The target is low molecular weight phosphotyrosine protein phosphatase, an enzyme that removes phosphate from phosphorylated tyrosine.

Target sequence: MAQGSGKSVLFVCLGNICRSPIAEAVFRKLVTDAGTSKEWSIDSAATSDWNVGSSPDSRALKCLKSHGIETAHRAQQITRDDFLSYDYILCMDESNLRDLKRKGSQVQNSKAKIELLGSYDPQKKLIIEDPYYGRDEDFETVYQQCIRCCKSFLERT

The binder is a nanobody, numbered sequentially along its chain rather than by an antibody scheme.

Starting sequence: QVQLVESGGGLVQPGGSLRLSCAASGFTFEDYYMNWYRQVPGQGLEWVTSINLNSRAVYADSVKGRFTVSRDNPKSTVSLQMNSLKPEDTGVYYCMAVDYVYVSDNHWGQGTQVTVSS

Predicted starting complex, target first:
Amino acid sequence: MAQGSGKSVLFVCLGNICRSPIAEAVFRKLVTDAGTSKEWSIDSAATSDWNVGSSPDSRALKCLKSHGIETAHRAQQITRDDFLSYDYILCMDESNLRDLKRKGSQVQNSKAKIELLGSYDPQKKLIIEDPYYGRDEDFETVYQQCIRCCKSFLERT
Amino acid sequence: QVQLVESGGGLVQPGGSLRLSCAASGFTFEDYYMNWYRQVPGQGLEWVTSINLNSRAVYADSVKGRFTVSRDNPKSTVSLQMNSLKPEDTGVYYCMAVDYVYVSDNHWGQGTQVTVSS
């Protein structure tokens, strides 16, 4: 009975400073507002080690704050254990997906379902583009995609 | 009310070790990101390490490999094991807590002094 109430999701992008921290913070707020936060383990990580220890990009923090959301997240790299620990690993683009499926195939008895977060978007915007070289408006686009996808994901799980 | 109390500081020789502890009360400890910061004499406040809700830790480059942070959610404590201490590690170490969803002003402890000197 307790087995069916524990769920886990890891949001993943390349650097864990722009996209996946937004997705994590959005999903955490959604489950908290729904009163179901204790049913979930939620985190985010990077495929690379480039930004480990860094706070999210200031533009991501600004975007989240304009929607009443803050985070103290610091970037971390995905590990082999994550493929054994998480029910879902949800990533942002095809490059993330290819890398994660390659890494996951090297882990015996991996339980994680590795999917694009955008596959949950009712608007069929499959790819959540990296806003790093973009403008503040690109971060808002990422936020809106994450809201739609996380709501749909929560409904189906 | 929220309270964070650091302990375990002291005087130690270079190469020595110390273990800091931070006891928390007045909030749901497992819902908080826990952090260690330090105030080094003549410098600003420096982030040392964070440990998230899943006990996953990240470290500043200056302490990586020497310091280990851990949390004990049932006891509402966070600990910092400091090995191979250097004079540069001298400072006041602060425990800091941040709610991951309903962020308000950060909650800070009073600090504990660490002095690394011959």

The site centres on the target loop from E70 to T79. Around it lie helix residues E24, R28, T32 and D82, strand residues I42 and D43, and loop residues V52 and G53. All structures and binding outcomes here come from prediction, not measurement.

## Trial 1

Q: Binder V103, in CDR3, rests against target E70. What does V103T do?

A: The swap is expected to help and enters the working design. T103 hydrogen-bonds to target E70 through both side chain and backbone and lies against T71 and A72, while binder Y100 gains a backbone bond with A72. Threonine probably suits this polar edge by keeping valine's shape and adding a hydroxyl.

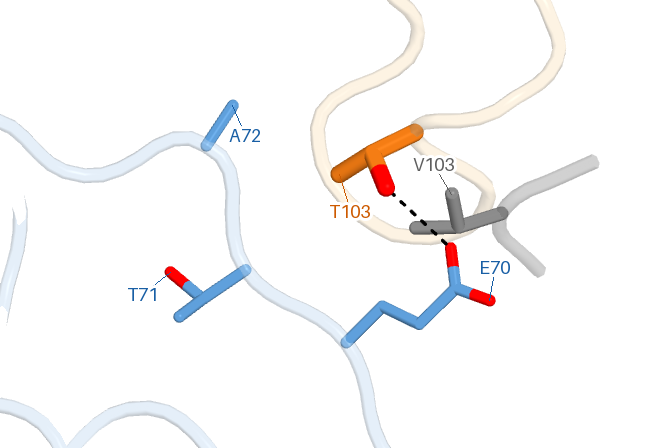
V103T beside target E70, T71 and A72, with the old side chain gray, the new one orange and target residues blue. Dashes in these pictures mark polar contacts in a single prediction; the text follows the consensus of the predictions, so the two can differ.

## Trial 2

Q: Binder Y33 (CDR1) touches target A72, H73 and R74, S50 (CDR2) hydrogen-bonds to R74, and Y100 (CDR3) contacts E24, R28, A72 and H73. How do Y33R, S50E and Y100K fare together?

A: The calculation strongly disfavors them and finds no reliable pose. Three new charges may be hard to accommodate, but no single swap can be blamed.

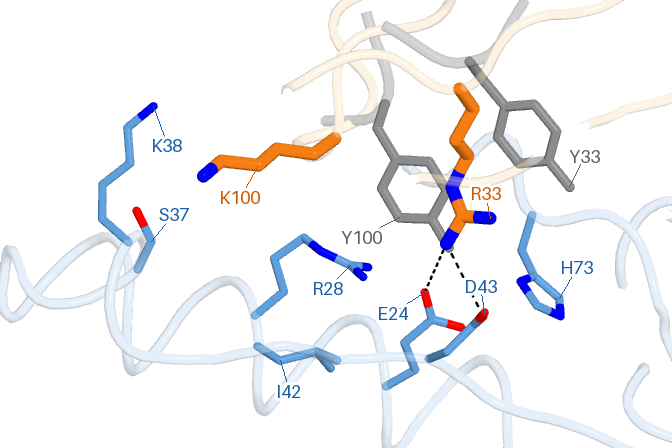
Y100K and Y33R with target E24, R28, D43 and H73.

## Trial 3

Q: Binder V101, in CDR3, leans on target R28. What comes of V101G?

A: The calculation favors it, and it is carried forward. G101 only grazes target E70, but its neighbours shift. Binder Y100 trades a hydrogen bond to target H73 for one to T71, binder Y33 trades the R74 backbone for H73, and binder D31 loses its salt bridge to K38. Glycine's flexibility may let the loop settle differently.

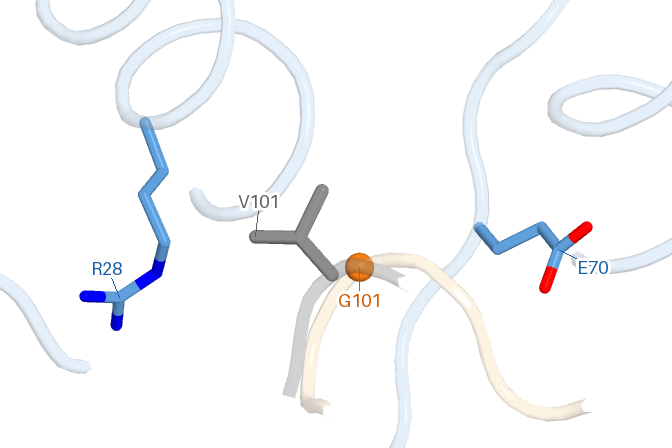
V101G with target R28 and E70.

## Trial 4

Q: Binder G101 only brushes target E70. What about G101H?

A: Histidine is expected to hurt badly, and the complex cannot be placed with confidence. A rigid ring may fit this spot poorly.

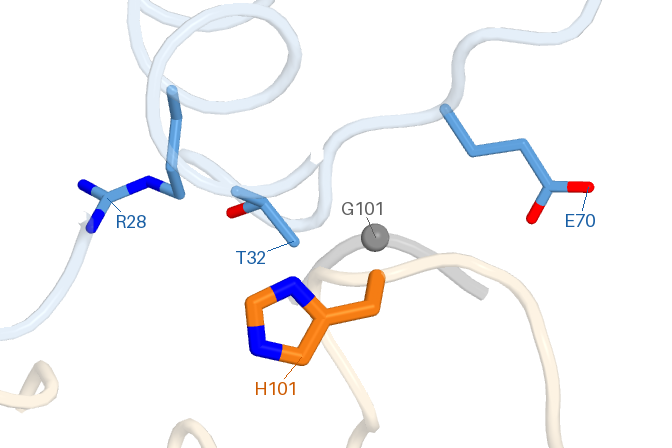
G101H, overlaid on the earlier pose, with target R28, T32 and E70.

## Trial 5

Q: In CDR3, Y100 hydrogen-bonds to target E24, T71 and A72 and lies against R28 and H73, G101 skims E70, and N106 has no lasting contact. What follows Y100Q, G101L and N106K?

A: This set is favored by the calculation, and all three join the working design. Q100 and L101 both rest on target R28, Q100 bonds to the A72 backbone, and K106 makes no steady contact. Better coverage of R28 may contribute, though the credit cannot be divided.

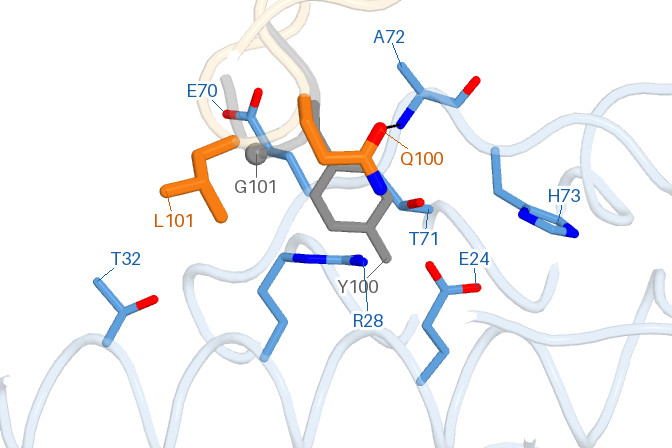
Y100Q and G101L with target E24, R28 and A72.

## Trial 6

Q: Binder S50 bonds to target R74, V58 (CDR2) nestles among V52, G53, R74 and Q76, and T103 bonds to E70. What is the effect of S50Q, V58W and T103M?

A: They are expected to hurt considerably, and no dependable pose emerges. All three side chains grow, so crowding is plausible.

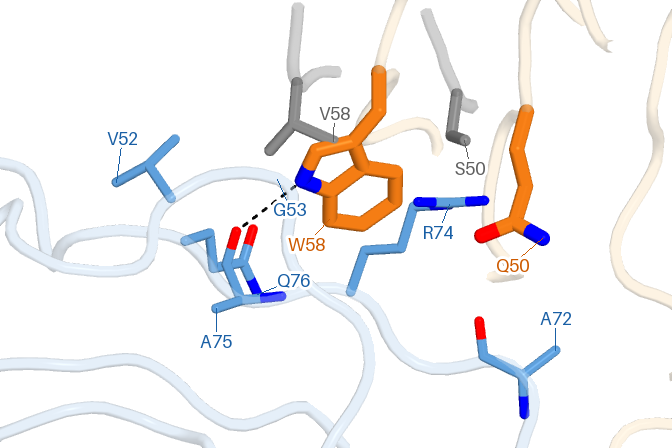
V58W and S50Q with target V52, G53, R74 and Q76.

## Trial 7

Q: Binder V58 sits against target V52, G53, R74 and Q76. How does V58T compare?

A: It is heavily disfavored by the calculation. T58 makes only faint contact with target G53, R74 and A75. Binder R56 gains a bond to Q76, but binder S50 loses R74 and V98 loses A72. The swap matches trial 1 chemically, yet this patch apparently prefers a nonpolar surface.

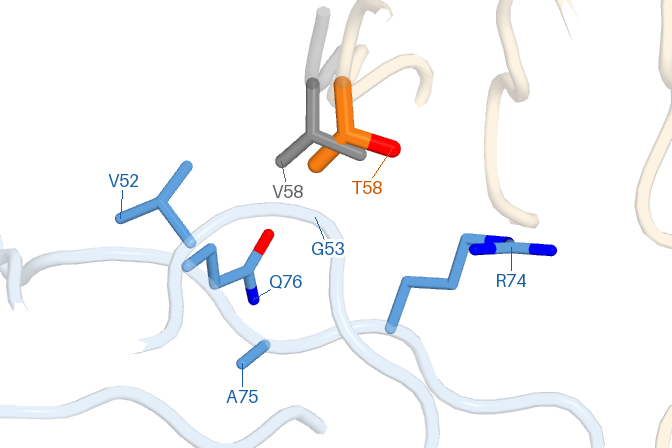
V58T with target V52, G53, R74 and Q76.

## Trial 8

Q: Binder V98, in CDR3, touches target A72. Where does V98N lead?

A: Asparagine is expected to hurt substantially. It hardly reaches A72, and binder N54 loses its bond to target D43, although binder R56 gains one to Q76. An amide is probably a poor partner for alanine's methyl group.

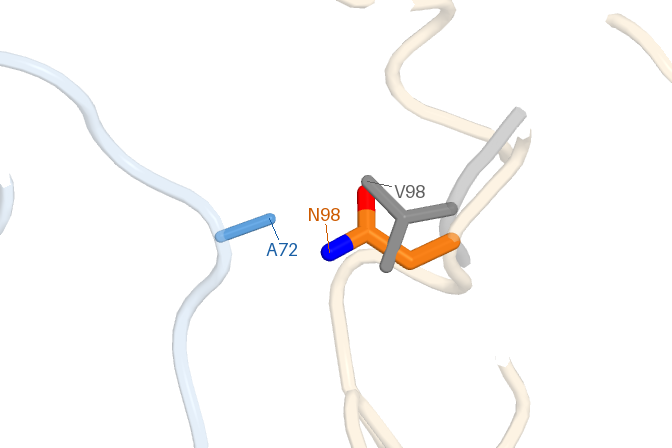
V98N with target A72.

## Trial 9

Q: Binder R56 (CDR2) contacts target Q76 and Q77 and forms a salt bridge with D82, L101 rests on R28, and Y102 (CDR3) grazes E70. What do R56G, L101F and Y102L bring?

A: The trio is strongly disfavored by the calculation, with no trustworthy pose. Glycine cannot keep the salt bridge, but the other swaps may matter too.

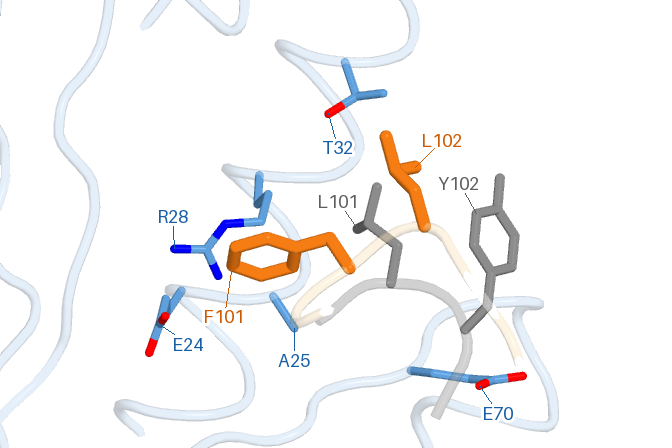
L101F and Y102L, overlaid on the earlier pose, with target R28, T32 and E70.

## Trial 10

Q: Binder Y33 lies on target A72 and H73 and bonds to the latter, L101 touches R28, and T103 bonds to E70. What happens with Y33F, L101K and T103W?

A: Together they are expected to hurt greatly, and the binder's placement becomes uncertain. Two hydroxyls disappear and a positive charge arrives near target R28, any of which could contribute.

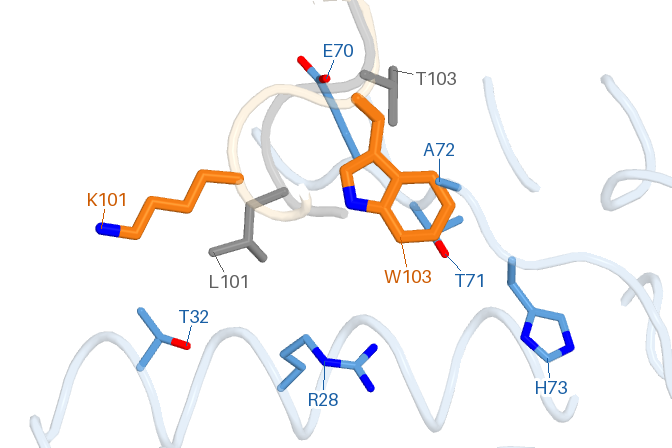
T103W and L101K, overlaid on the earlier pose, with target R28, E70 and A72.

## Trial 11

Q: Binder S50 bonds to target R74, N54 (CDR2) bonds to D43 and the I42 backbone, and Q100 contacts R28 and A72. How are S50E, N54H and Q100Y judged?

A: The calculation disfavors them by a wide margin. E50 touches target R74 without a salt bridge, H54 merely rests on S41, and Y100 keeps R28 but bonds to T32 instead of A72. Lost hydrogen bonds in CDR2 may be responsible, though none is tested alone.

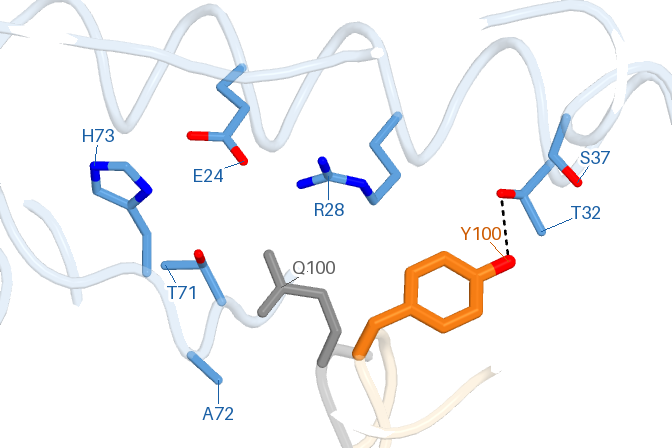
Q100Y with target R28, T32 and A72.

## Trial 12

Q: Binder N52, in CDR2, hydrogen-bonds to target D43. What does N52Y change?

A: Tyrosine is expected to hurt severely, and no convincing pose is found. Its long ring probably cannot reproduce asparagine's short reach to the carboxylate.

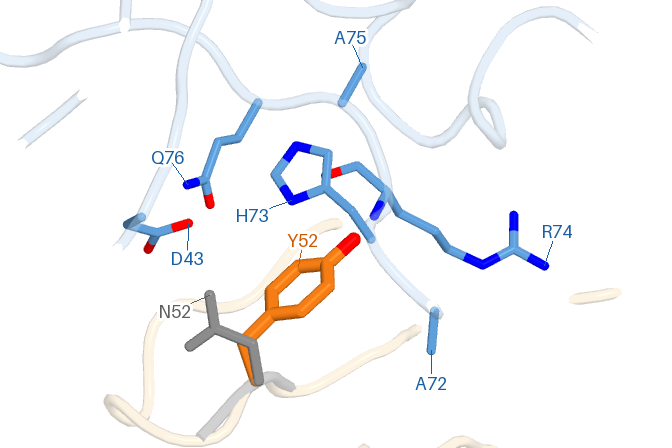
N52Y, overlaid on the earlier pose, with target D43, H73 and R74.

## Trial 13

Q: Binder V58 contacts target V52, G53, R74 and Q76, V98 touches A72, and Q100 meets R28 and A72. What results from V58T, V98W and Q100Y?

A: The combination is sharply disfavored by the calculation and lacks a reliable pose. V58T is already costly alone, so this says little about the two aromatic residues.

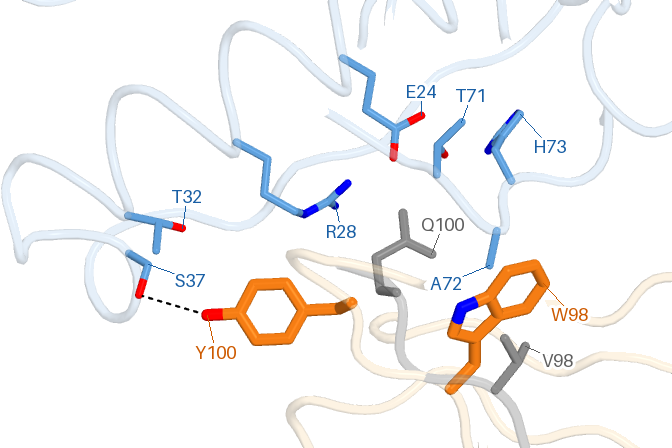
Q100Y and V98W with target R28, T32 and A72.

## Trial 14

Q: Binder V98 rests on target A72. How does V98G turn out?

A: It is expected to hurt a great deal. G98 has no lasting target contact, and binder S50 loses its bond to target R74. Alongside V98N, this suggests that valine's small nonpolar contact steadies the wider interface.

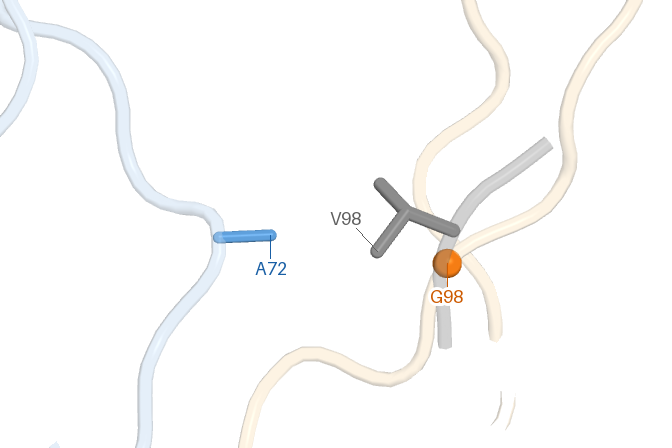
V98G with target A72.

## Trial 15

Q: Binder S104, in CDR3, is in faint contact with target E70. What is the verdict on S104R?

A: The calculation strongly disfavors it. R104 still only grazes E70 and forms no salt bridge, while binder R56 and T103 gain contact with target Q76 and E70 respectively. These contacts do not explain the drop.

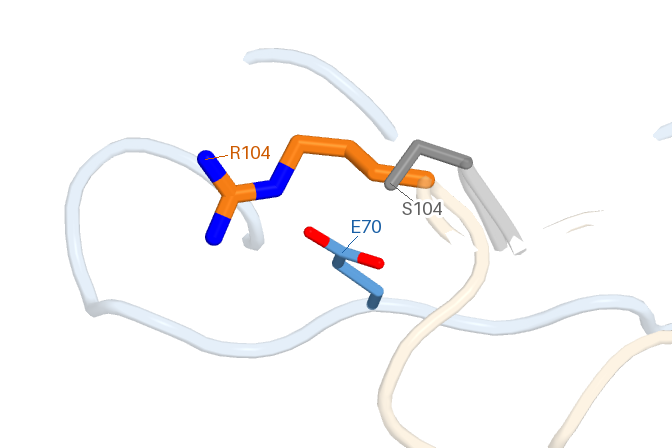
S104R with target E70.

## Trial 16

Q: Binder R56 lies along target Q76, bonds to the Q77 backbone and pairs with D82. What does R56S do?

A: Serine is expected to hurt markedly. It just skims target D43 and Q76, and binder N54 loses its bond to D43. Reaching D82 likely takes arginine's length and positive charge.

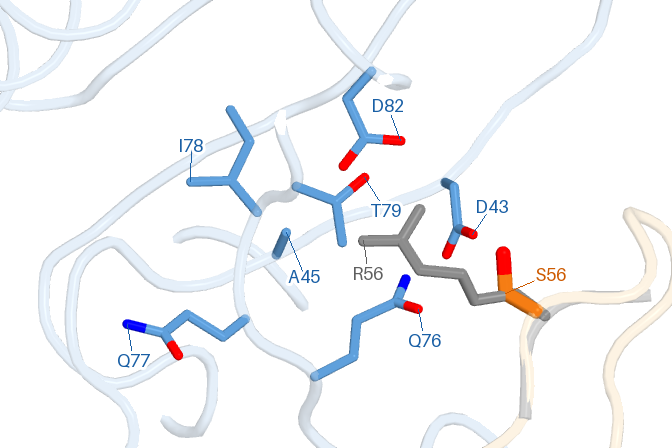
R56S with target D43, Q76, Q77 and D82.

## Trial 17

Q: Binder L101 leans on target R28. How does L101Q fare?

A: Glutamine is favored by the calculation and enters the working design. It keeps the R28 contact and adds a hydrogen bond to target T32, while binder Q100 gains a bond to E24 and a backbone-to-backbone bond with A72. A flexible side chain with a polar tip seems to suit this helix face.

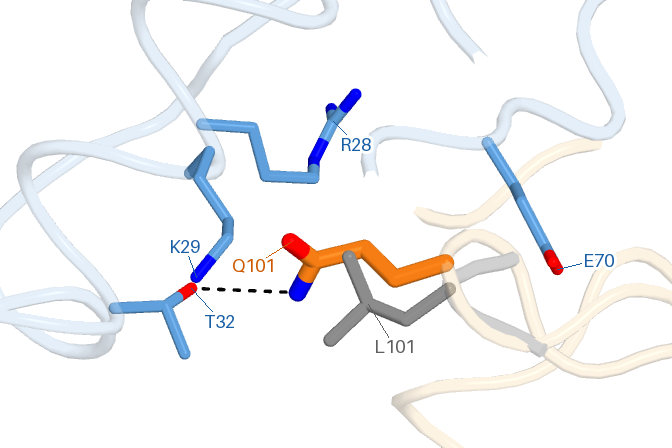
L101Q with target R28, K29 and T32.

## Trial 18

Q: Binder T103 bonds to target E70 through side chain and backbone and touches T71 and A72. What comes of T103F?

A: The swap is expected to hurt heavily. F103 touches all three and keeps the backbone bond, but loses the side-chain one. Binder Y33, N54 and Q100 also lose bonds to target R74, D43 and E24 respectively. As in trial 1, the hydroxyl appears valuable, and the ring may also displace the binder.

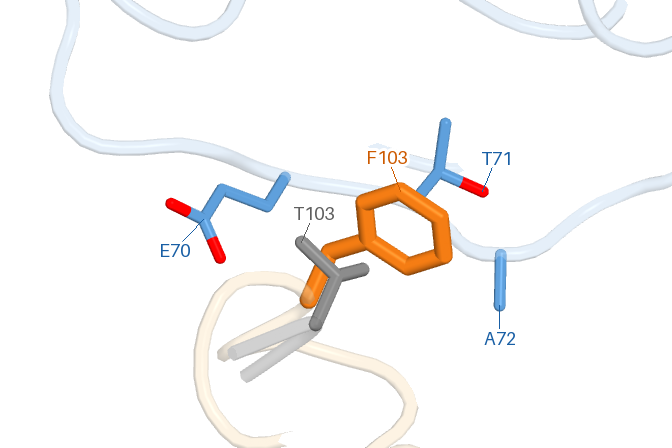
T103F with target E70, T71 and A72.

## The final design

The best design overall comes from trial 17 and carries Y100Q, V101Q, V103T and N106K. The calculation favors it far above the start and models its interface confidently.

Final sequence: QVQLVESGGGLVQPGGSLRLSCAASGFTFEDYYMNWYRQVPGQGLEWVTSINLNSRAVYADSVKGRFTVSRDNPKSTVSLQMNSLKPEDTGVYYCMAVDQQYTSDKHWGQGTQVTVSS

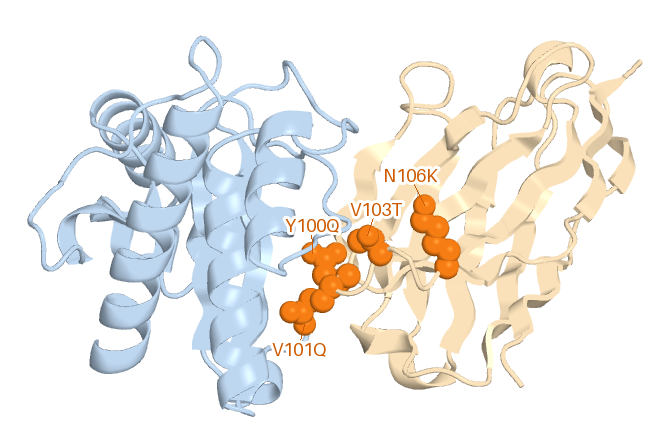
The final complex, with the target pale blue, the binder pale orange and side chains that differ from the start as orange spheres.

## What this target wants

In CDR3, the predictions favor neutral hydrogen-bonding side chains: threonine at 103 for target E70, and glutamine at 101 for R28 and T32. Binder Q100 bonds to target E24, T71 and A72, although its benefit is never isolated, nor is that of K106.

The predictions also favor keeping binder V58 and V98 as compact nonpolar contacts, N52 for target D43, and R56 for the salt bridge to D82. Target R74 is held by binder Y33, S50 and V58 and by framework Y37 and W47, while binder N54 bonds to target I42 and D43. Of these, Y33, S50 and N54 are changed only in groups, and the framework pair never.

The calculation advises against rings at binder positions 52, 101 and 103, polar replacements for V58 or V98, glycine at 98, a short side chain at 56 and arginine at 104.